Designing an antibody Fv against a Bacteroidales virulence protein

The surface this binder covers is mostly helix, with strands and loops alongside, and it mixes positively charged arginines with small and greasy residues. It belongs to a virulence protein from Bacteroidales, and the sequence used may be just one domain of it. The binder is an antibody Fv, a VH paired with a VL. Everything here, structures and outcomes alike, is computed, not measured, and whether any of these designs really binds is unknown.

Target sequence: MKRATITMDGSGRVAVPSDIANVWMSEMELVTLFDVIAPTLRAAVRAVYRSGVLQSCEVERRIRLPNGYYLEVYALPMVMALAFRINTSNAARVRNVLLERLCLRKDRQMLWLSLGETSFYLCPNPTQTCLCDA
Starting design: VH: QVQLVQSGAELKKPGASVKLSCKASGYTSTDSLVSWVKQATGQGLEWIGEIDTEDGDTYYNEKFKGRATLTADKSTSTAYMELRSLRSEDSAVYFCARVYFSSNSAIWGTGTTVTVSS VL: DIQMTQSPSSLSASVGDRVTITCKASDHIDKLLAWYQQKPGQAPRLLISGASKLQTGVPSRFSGSGTGKDYTLTISSLQPEDFATYYCQQWNPSTETFGGGTKVEIK

Folding the sequences together gives this model.
């Protein structure tokens, strides 16, 4: 599966991919992005689910890598939720870039998170509980 | 600076229980994970389990499941580990380690020595 | 549970030597692996997280690498303060098992 990720370079610049609707990030990619250790990220993910704003069936997928192994990944809504829960300078930079893109609607024909492209893959119907396939 | 203060050394007989504490001092957030790690004299590190201090969710190493109980008191920033039905092989130093949402590392306590002798 | 096989269990080395310690996981852990240093009578000290990310205050002679199941800690030029026991730990969400440790002793 081809997927996009949000990254940060050595100077602290956040790169948001043009294909924002296809953002899926592994735990390792998220700990790197937010500059935390895995237990910290795990605590934050649990806190998001505990709050009820997201359910795992909405934002988790398993993907098969070319080498035949499976990787657990999180959708953009979880990445955004984590950015607002984690209190690191990296998380602050990610929040700022995401908010700028949404609030200012800067062009680039912005991959407008809100409109046809960015459904966030939460669920096709926001009033309906997402069904998890086994 | 945040520091973890662990309870003092314990001397117990086989079959007894022990409850160890790990208190965070200094400025802390309320949301953290606390892990407990055993180290018998001259031996390696062994993970016992962890607790999410916000809601009390726990995960245990199967070896300790049924004998170890992890709890936390948010109002005192203290995590507890109770180990029941003590045996001589439970003699060890027990460490706690705490991780916060704002941290990119764990903070370790200095350990509590438990001695179980018949 | 994911088992961590660490090798060697001990080694003898001289100051200035390059030291390599390995850990093998029983299943893929996607670089969710930490390295610790422990000196006698002390708590473990986190050296490396995410297989290769050096923690603040850790000397640059320490490095980590690996992917999948196979991970390596390297000390490029051993210093007197580096004689200690080293542990890997996998950070799978449901378990956090340690390797058996590697004691690095002065030759």
């Amino acid at each position: 599966m081809k997927r996009a990720t949000i990254t940060m370079d050595g100077s602290g610049r956040v790169a948001v991919p043009s294909d924002i609707a296809n953002v899926w990030m592994s735990e390792m990619e998220l700990v790197t992005l937010f500059d935390v250790i895995a237990p910290t990220l795990r605590a934050a993910v649990r806190a998001v689910y505990r709050s009820g704003v997201l359910q795992s069936c909405e934002v988790e997928r398993r993907i098969r890598l070319p080498n035949g192994y499976y990787l657990e990944v999180y959708a953009l809504p979880m990445v955004m939720a984590l950015a607002f829960r984690i209190n690191t300078s990296n998380a602050a930079r990610v929040r700022n870039v995401l908010l700028e893109r949404l609030c200012l609607r800067k062009d680039r024909q912005m991959l407008w998170l809100s409109l046809g492209e960015t459904s966030f893959y939460l669920c096709p119907n926001p009033t309906q509980t997402c069904l998890c396939d086994a | 600076q945040v520091q973890l203060v662990q309870s003092g050394a314990e001397l117990k007989k086989p079959g007894a229980s022990v409850k160890l504490s790990c208190k965070a001092s200094g400025y802390t957030s309320t949301d953290s994970l606390v892990s407990w790690v055993k180290q018998a004299t001259g031996q390696g590190l062994e993970w016992i389990g962890e607790i999410d201090t916000e809601d009390g969710d726990t995960y245990y190493n199967e070896k300790f499941k049924g004998r170890a109980t992890l709890t936390a008191d948010k109002s005192t920033s203290t995590a507890y580990m109770e180990l029941r039905s003590l045996r001589s092989e439970d003699s060890a130093v027990y460490f706690c380690a705490r991780v916060y949402f704002s941290s990119n590392s764990a903070i370790w306590g200095t350990g509590t020595t438990v001695t179980v002798s018949s | 549970d994911i088992q961590m096989t660490q090798s060697p269990s001990s080694l003898s080395a001289s100051v200035g030597d390059r030291v390599t310690i390995t850990c093998k996981a029983s299943d893929h852990i996607d670089k969710l692996l930490a390295w610790y240093q422990q000196k006698p009578g002390q708590a473990p000290r986190l050296l490396i997280s995410g297989a290769s990310k050096l923690q603040t205050g850790v000397p640059s002679r320490f490095s980590g690498s690996g992917t999948g199941k196979d991970y390596t800690l390297t000390i490029s030029s051993l210093q007197p303060e580096d004689f200690a026991t080293y542990y890997c730990q996998q950070w799978n969400p449901s378990t956090e098992t340690f390797g058996g440790g590697t004691k690095v002793e002065i030759k």

Residues are numbered sequentially along each chain, not by an antibody numbering scheme. In the starting model, acidic residues in CDR-H2 face the target's arginines: VH E50 pairs with R42 and R46, and VH D52 and D55 with R50. CDR-H3 lies over I37, P39, A43 and A44, while the VL covers E27, M28 and the A38 region. Each candidate changes the best design so far and replaces it only if it is predicted to be better.

Candidate 1 is VL L32V. L32 sits in CDR-L1, against the target's E27 and M28. Up, down, or flat: binding after L32V?

Result: Down, and by a wide margin, in the prediction. The model loses any confident arrangement of the two proteins, so there are no new contacts to read. Valine is shorter than leucine and may not fill the space over M28.

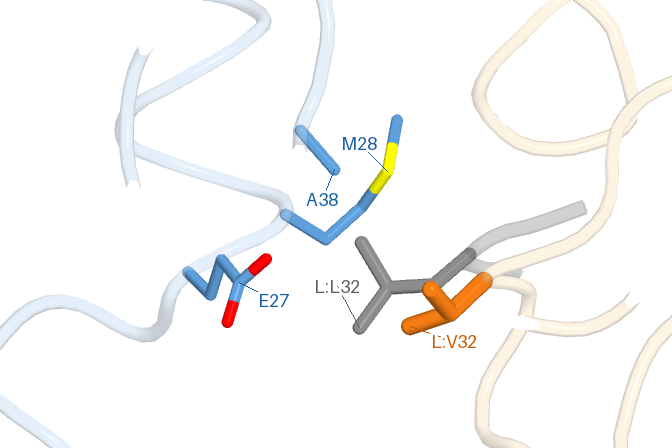
VL L32V laid onto the earlier design's pose, with target residues E27, M28 and A38. Only one of the repeated predictions is pictured each time, with dashes for its possible hydrogen bonds; the text goes by what most predictions agree on, which may be fewer bonds.

Candidate 2 pairs VH S105W with VL D30I. S105, in CDR-H3, only grazes the target's I37; D30, in CDR-L1, rests on L71. Would you expect S105W and D30I to loosen this binder's hold on the target?

Result: Yes, the predicted hold loosens greatly. No docked position stands out with confidence. Tryptophan is far bulkier than serine and may not fit, but the two changes came together, so neither can be singled out.

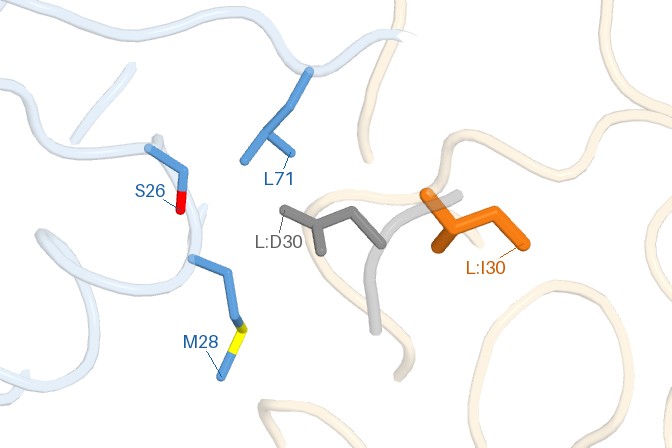
VL D30I laid onto the earlier design's pose, with target residues S26, M28 and L71.

Candidate 3 combines VH V99M and VL P93R. V99, in CDR-H3, packs against the target's I37 and P39. P93, in CDR-L3, offers a backbone hydrogen bond to R42. Is this pair an upgrade?

Result: No, a large predicted downgrade, with the interface too uncertain to describe. P93R puts a positive charge near the target's own arginine, which could repel it, though V99M may share the blame.

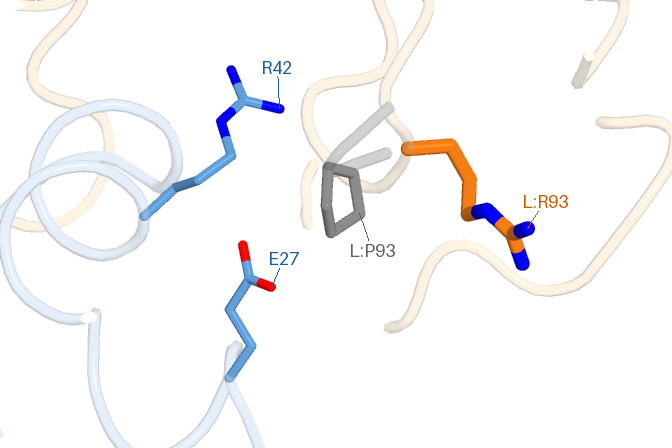
VL P93R laid onto the earlier design's pose, with target residues E27 and R42.

Candidate 4 is VH V99I/Y59S. V99 still packs on the target's I37 and P39, and Y59, in CDR-H2, lies against R46. Up, down, or flat: binding after V99I/Y59S?

Result: Down, far down, as predicted binding goes. The modelled complex has no trustworthy geometry. Serine is probably too short to cover R46, and isoleucine may crowd its site, but the pair can't be untangled.

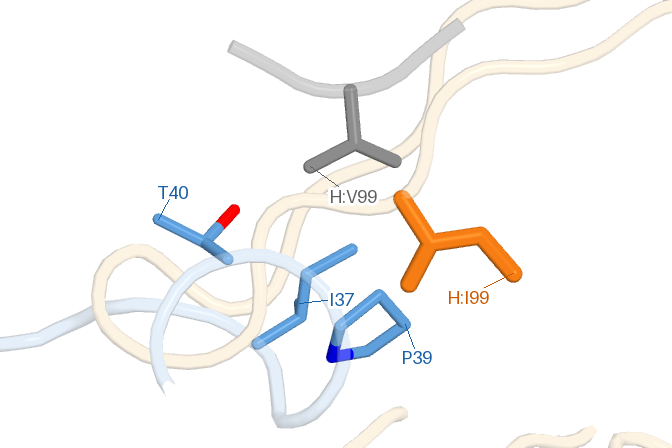
VH V99I laid onto the earlier design's pose, with target residues I37, P39 and T40.

Candidate 5 is VH F101M. F101 is a CDR-H3 residue whose ring packs on the target's A43 and A44. Would you expect F101M to loosen this binder's hold on the target?

Result: No, the predicted hold tightens, and F101M is carried forward. M101 still covers A43 and A44, and its backbone now hydrogen-bonds with the backbone of N87. VH D31 gains a salt bridge with R85, while the backbone bond from VH Y100 to T40 goes. Methionine is greasy like phenylalanine but more flexible, which may help it settle on these small alanines.

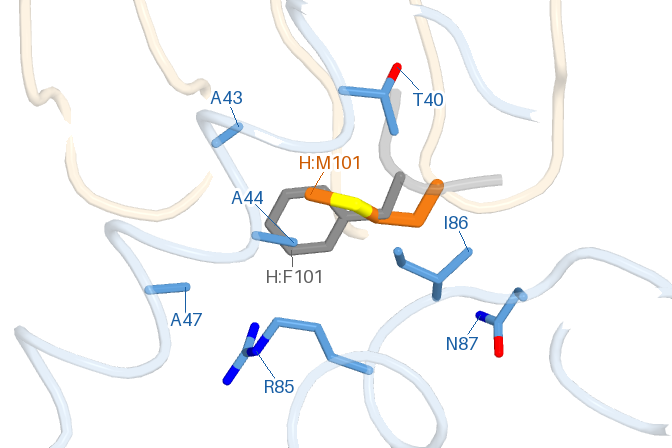
VH F101M with target residues T40, A43, A44, A47, R85, I86 and N87.

Candidate 6 returns to VL L32, still resting on the target's E27 and M28, with L32R. Is L32R an upgrade?

Result: No, a large predicted downgrade. The model can't place the partners reliably. Arginine might have paired with E27, but a charged side chain is likely a poor replacement for leucine beside M28.

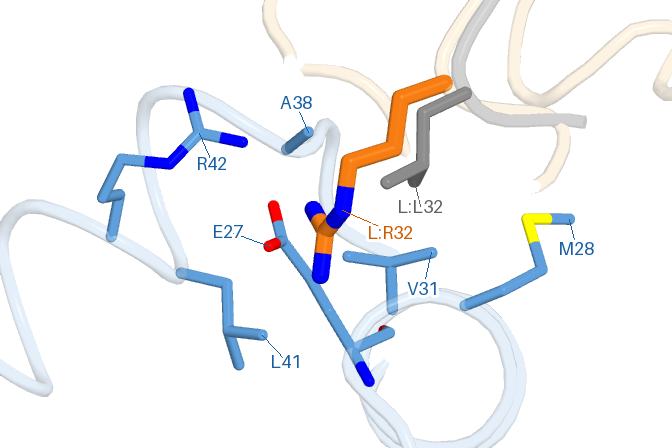
VL L32R laid onto the earlier design's pose, with target residues E27, M28, V31, A38, L41 and R42.

Candidate 7 is VL E96D. In the best design so far, this CDR-L3 residue makes only slight contact with the target's P39 and R42. Up, down, or flat: binding after E96D?

Result: Flat, by the model's estimate, so E96 stays. D96 forms a salt bridge with R42, but the change is offset by reshuffling: VH E50 switches from R46 to R42, VH D55 picks up R46, VH D52 packs on R46, and VH M101 loses its bond with N87. Both side chains are acidic, which fits the small effect.

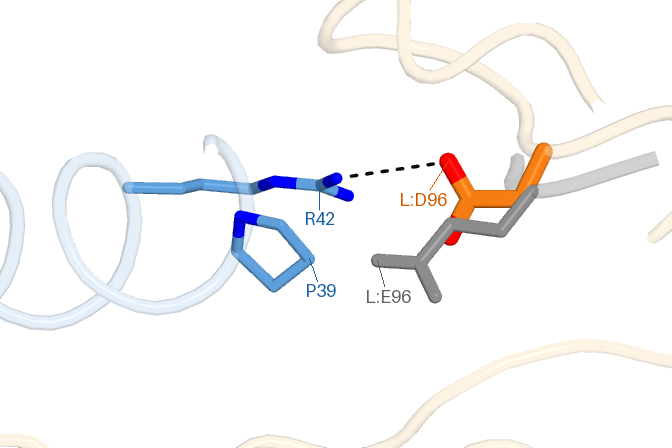
VL E96D with target residues P39 and R42.

Candidate 8 is VH L33W. L33 sits in CDR-H1 and packs on the target's P39 and A43. Would you expect L33W to loosen this binder's hold on the target?

Result: Yes, it loosens the predicted hold severely, and no dependable interface remains. Tryptophan is much larger than leucine, probably too large for this spot.

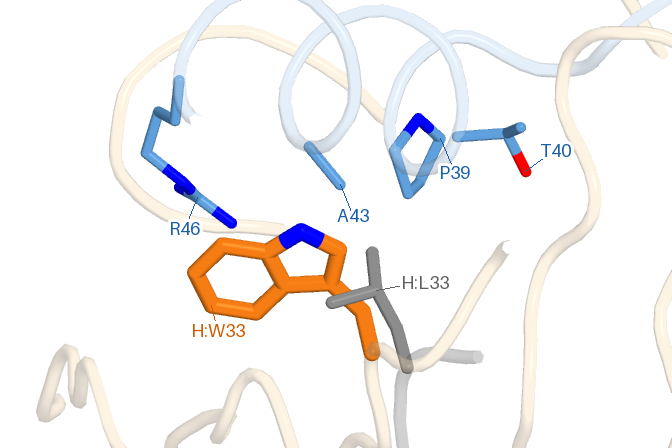
VH L33W laid onto the earlier design's pose, with target residues P39, T40, A43 and R46.

Candidate 9 is VH N104L. N104, in CDR-H3, hydrogen-bonds to the target's D35. Is N104L an upgrade?

Result: No, a steep downgrade in the prediction, with the docking left unresolved. Leucine's side chain can't hydrogen-bond, so it likely gives D35 nothing in return.

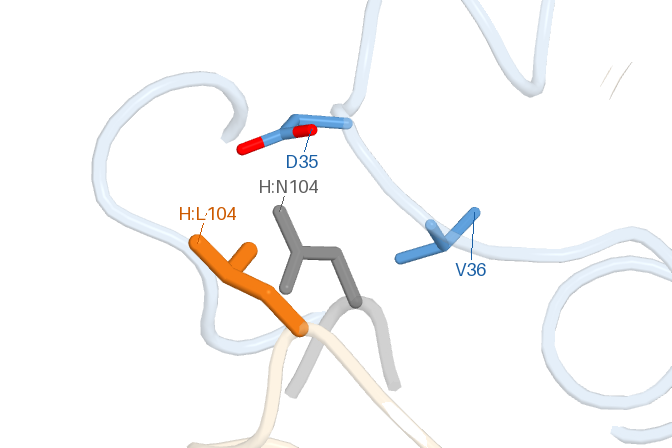
VH N104L laid onto the earlier design's pose, with target residues D35 and V36.

Candidate 10 is VH V99S. V99 now packs on the target's I37 alone. Up, down, or flat: binding after V99S?

Result: Up, in the prediction, and V99S joins the best design so far. S99 keeps I37 and adds a hydrogen bond with T40. Nearby, VH M101 also reaches T40 and I86, and VH D57 forms a salt bridge with R46. A small polar residue seems to suit T40 in a way valine's greasy side chain cannot.

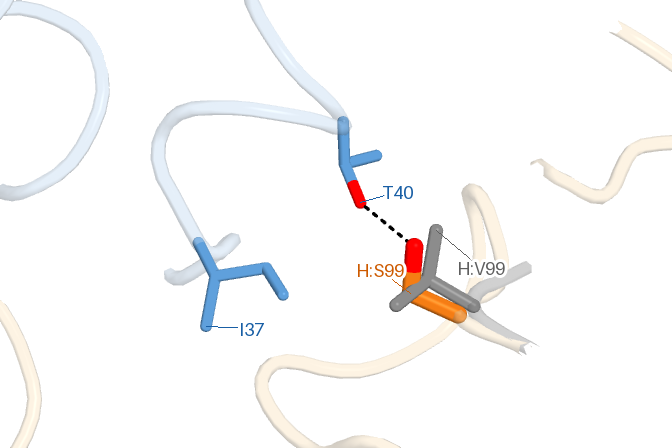
VH V99S with target residues I37 and T40.

Candidate 11 joins VH L33I to VL W91Y. L33 packs on the target's P39 and A43. W91, in CDR-L3, covers I37, A38 and P39, and its backbone hydrogen-bonds to R42. Would you expect L33I and W91Y to loosen this binder's hold on the target?

Result: Yes, the predicted loosening is large, and the complex is no longer modelled with confidence. Tyrosine is smaller than tryptophan and may cover less of this greasy patch, but L33I could be contributing too.

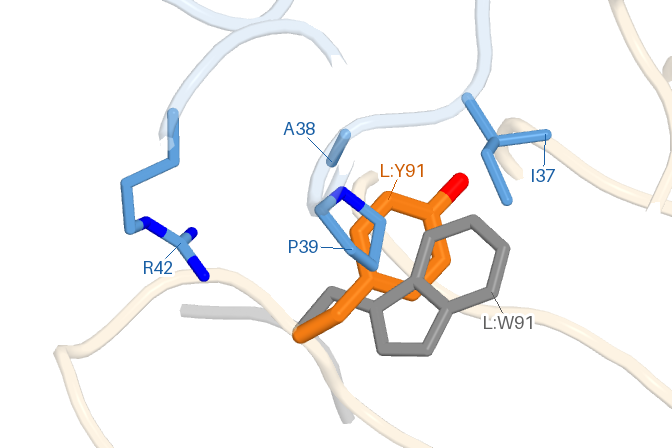
VL W91Y laid onto the earlier design's pose, with target residues I37, A38, P39 and R42.

Candidate 12 is VH G56D/Y59Q, both in CDR-H2. G56 has no steady contact with the target, and Y59 just grazes R46. Is G56D/Y59Q an upgrade?

Result: Yes, a predicted upgrade, and both changes are kept. Q59 now packs on R46, while D56 still touches nothing steadily. Added negative charge near the arginines might help from a distance, but this pair alone can't show which change matters.

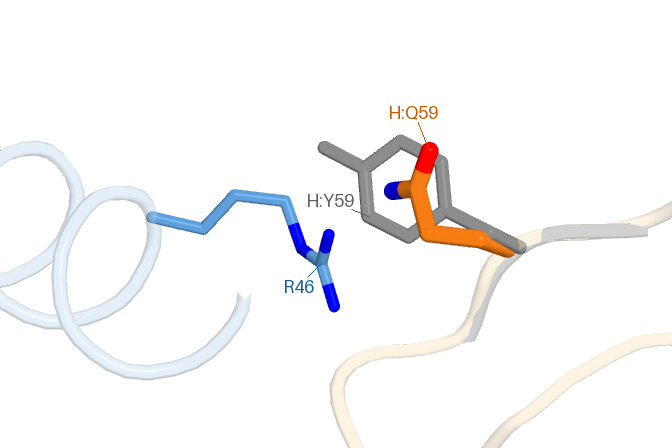
VH Y59Q with target residue R46.

Candidate 13 is VH S99T/S102T. S99 packs on the target's I37 and bonds with T40; S102, also in CDR-H3, packs on N87. Up, down, or flat: binding after S99T/S102T?

Result: Down, according to the model, so both serines stay. T99 keeps its contacts, but T102 has only a weak touch on N87 and T88. That weaker contact may explain the loss, though the changes weren't tested apart.

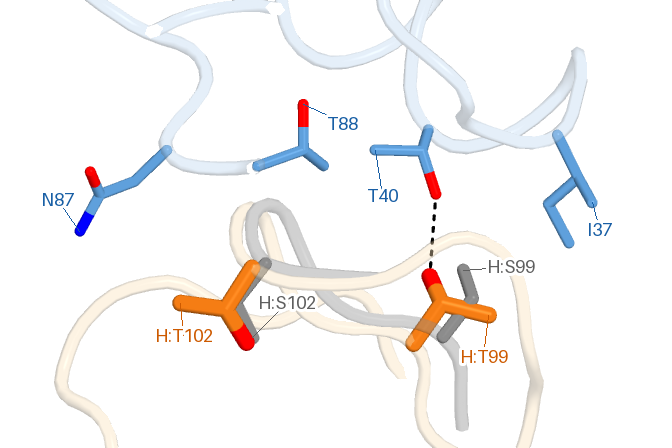
VH S99T and S102T with target residues I37, T40, N87 and T88.

Candidate 14 is VH Q59Y, which restores tyrosine while D56 stays. Q59 packs on the target's R46. Would you expect Q59Y to loosen this binder's hold on the target?

Result: Yes, the predicted hold loosens, and Q59 stays. Y59 has no steady contact, and VH S99 loses its packing on I37. With D56 in place, glutamine is the better choice here, perhaps because its slimmer, polar side chain sits more easily beside an arginine.

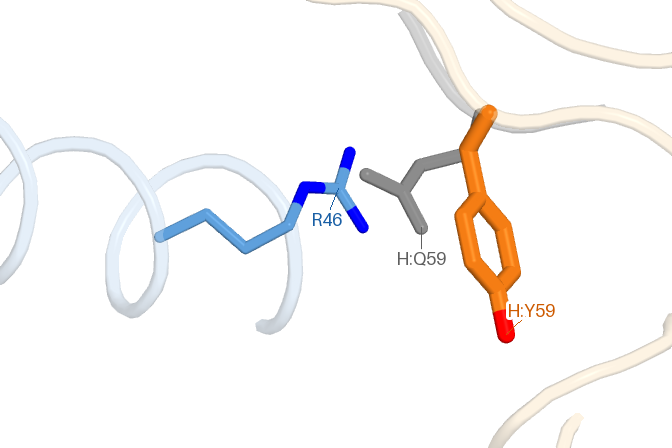
VH Q59Y with target residue R46.

Candidate 15 is VH S105T. S105 makes only a glancing contact with the target's I37. Is S105T an upgrade?

Result: No, more of a sidegrade in predicted binding, so S105 stays. T105 touches I37 just as lightly. Threonine is only slightly larger than serine, so a small effect is reasonable.

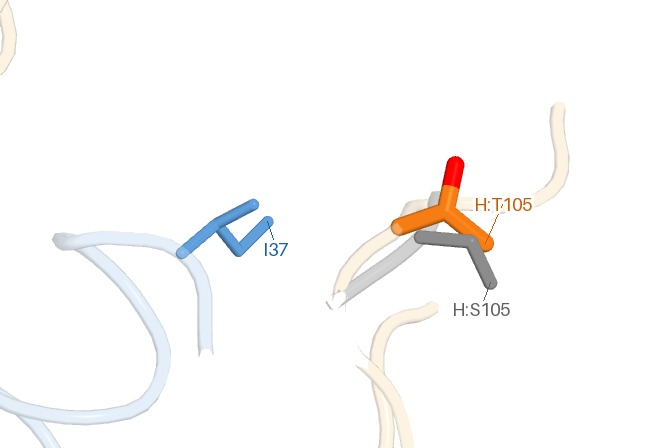
VH S105T with target residue I37.

Candidate 16 is VH D52H. D52, in CDR-H2, forms a salt bridge with the target's R50. Up, down, or flat: binding after D52H?

Result: Up, in the prediction, and D52H is carried forward. H52 gives up the salt bridge and packs on A43, where VH L33 no longer does. VH D55 and D57 still pair with R50, which may be why D52's charge can be spared.

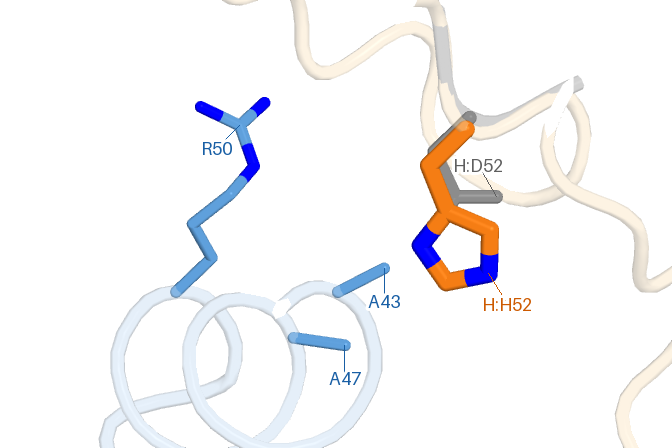
VH D52H with target residues A43, A47 and R50.

Candidate 17 is VH S102Y. S102 packs on the target's N87. Would you expect S102Y to loosen this binder's hold on the target?

Result: No, the predicted hold is essentially unchanged, so S102 stays. Y102 still packs on N87. VL P93 gains contact with R42 while VH M101 loses A43, and these shifts may cancel out.

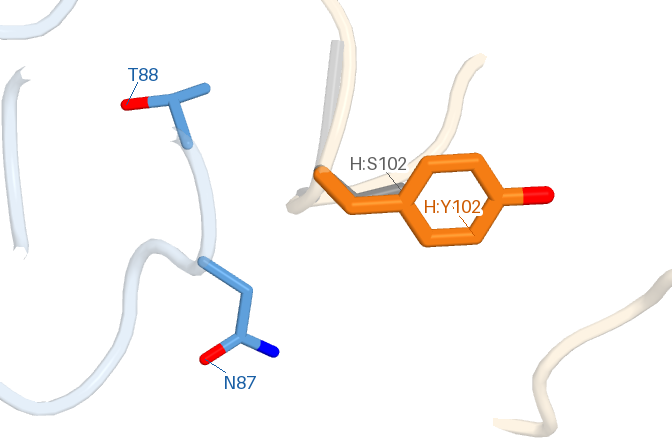
VH S102Y with target residues N87 and T88.

The overall best is the design from candidate 16, carrying VH F101M, V99S, G56D, Y59Q and D52H. It is predicted to be far better than the start.

Final design: VH: QVQLVQSGAELKKPGASVKLSCKASGYTSTDSLVSWVKQATGQGLEWIGEIHTEDDDTQYNEKFKGRATLTADKSTSTAYMELRSLRSEDSAVYFCARSYMSSNSAIWGTGTTVTVSS VL: DIQMTQSPSSLSASVGDRVTITCKASDHIDKLLAWYQQKPGQAPRLLISGASKLQTGVPSRFSGSGTGKDYTLTISSLQPEDFATYYCQQWNPSTETFGGGTKVEIK

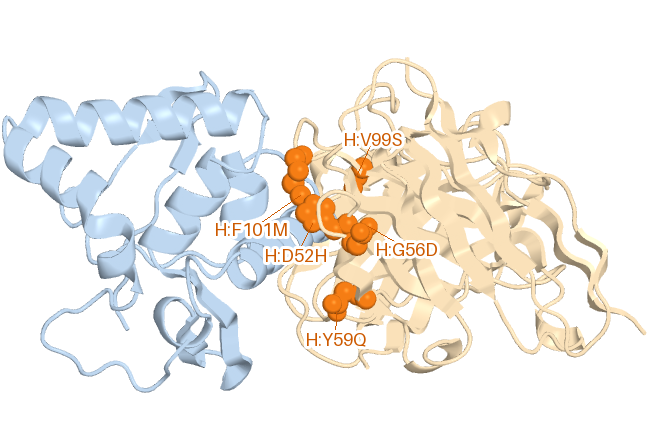
The whole final complex, with the target pale blue, the binder pale orange, and the side chains that differ from the start as orange spheres.

What does this target want from a binder? The predictions favor acidic side chains facing its arginines: VH E50 for R46, VH D55 and D57 around R50, and VL E96 for R42, where aspartate does about as well. Not every acid is needed, since histidine at VH 52 is predicted to be better than aspartate. At VH 59, glutamine is favored over tyrosine beside R46.

In CDR-H3, they favor a small polar serine at VH 99, near I37 and T40, and a flexible, greasy methionine at 101, over A43 and A44. Asparagine at 104 should stay for D35, since leucine there fails badly. Positions 102 and 105 tolerate some change: tyrosine at 102 and threonine at 105 are both neutral.

The greasy contacts look least forgiving. VL L32 is best left as leucine, as both a shorter and a charged replacement fail. VH L33 should not become tryptophan. Keeping VL W91 is sensible, but the evidence is weaker because its one replacement came with a second change. The same doubt covers larger greasy residues at VH 99, arginine at VL 93 and tryptophan at VH 105: each appeared only in a failing pair, so they are better avoided than ruled out.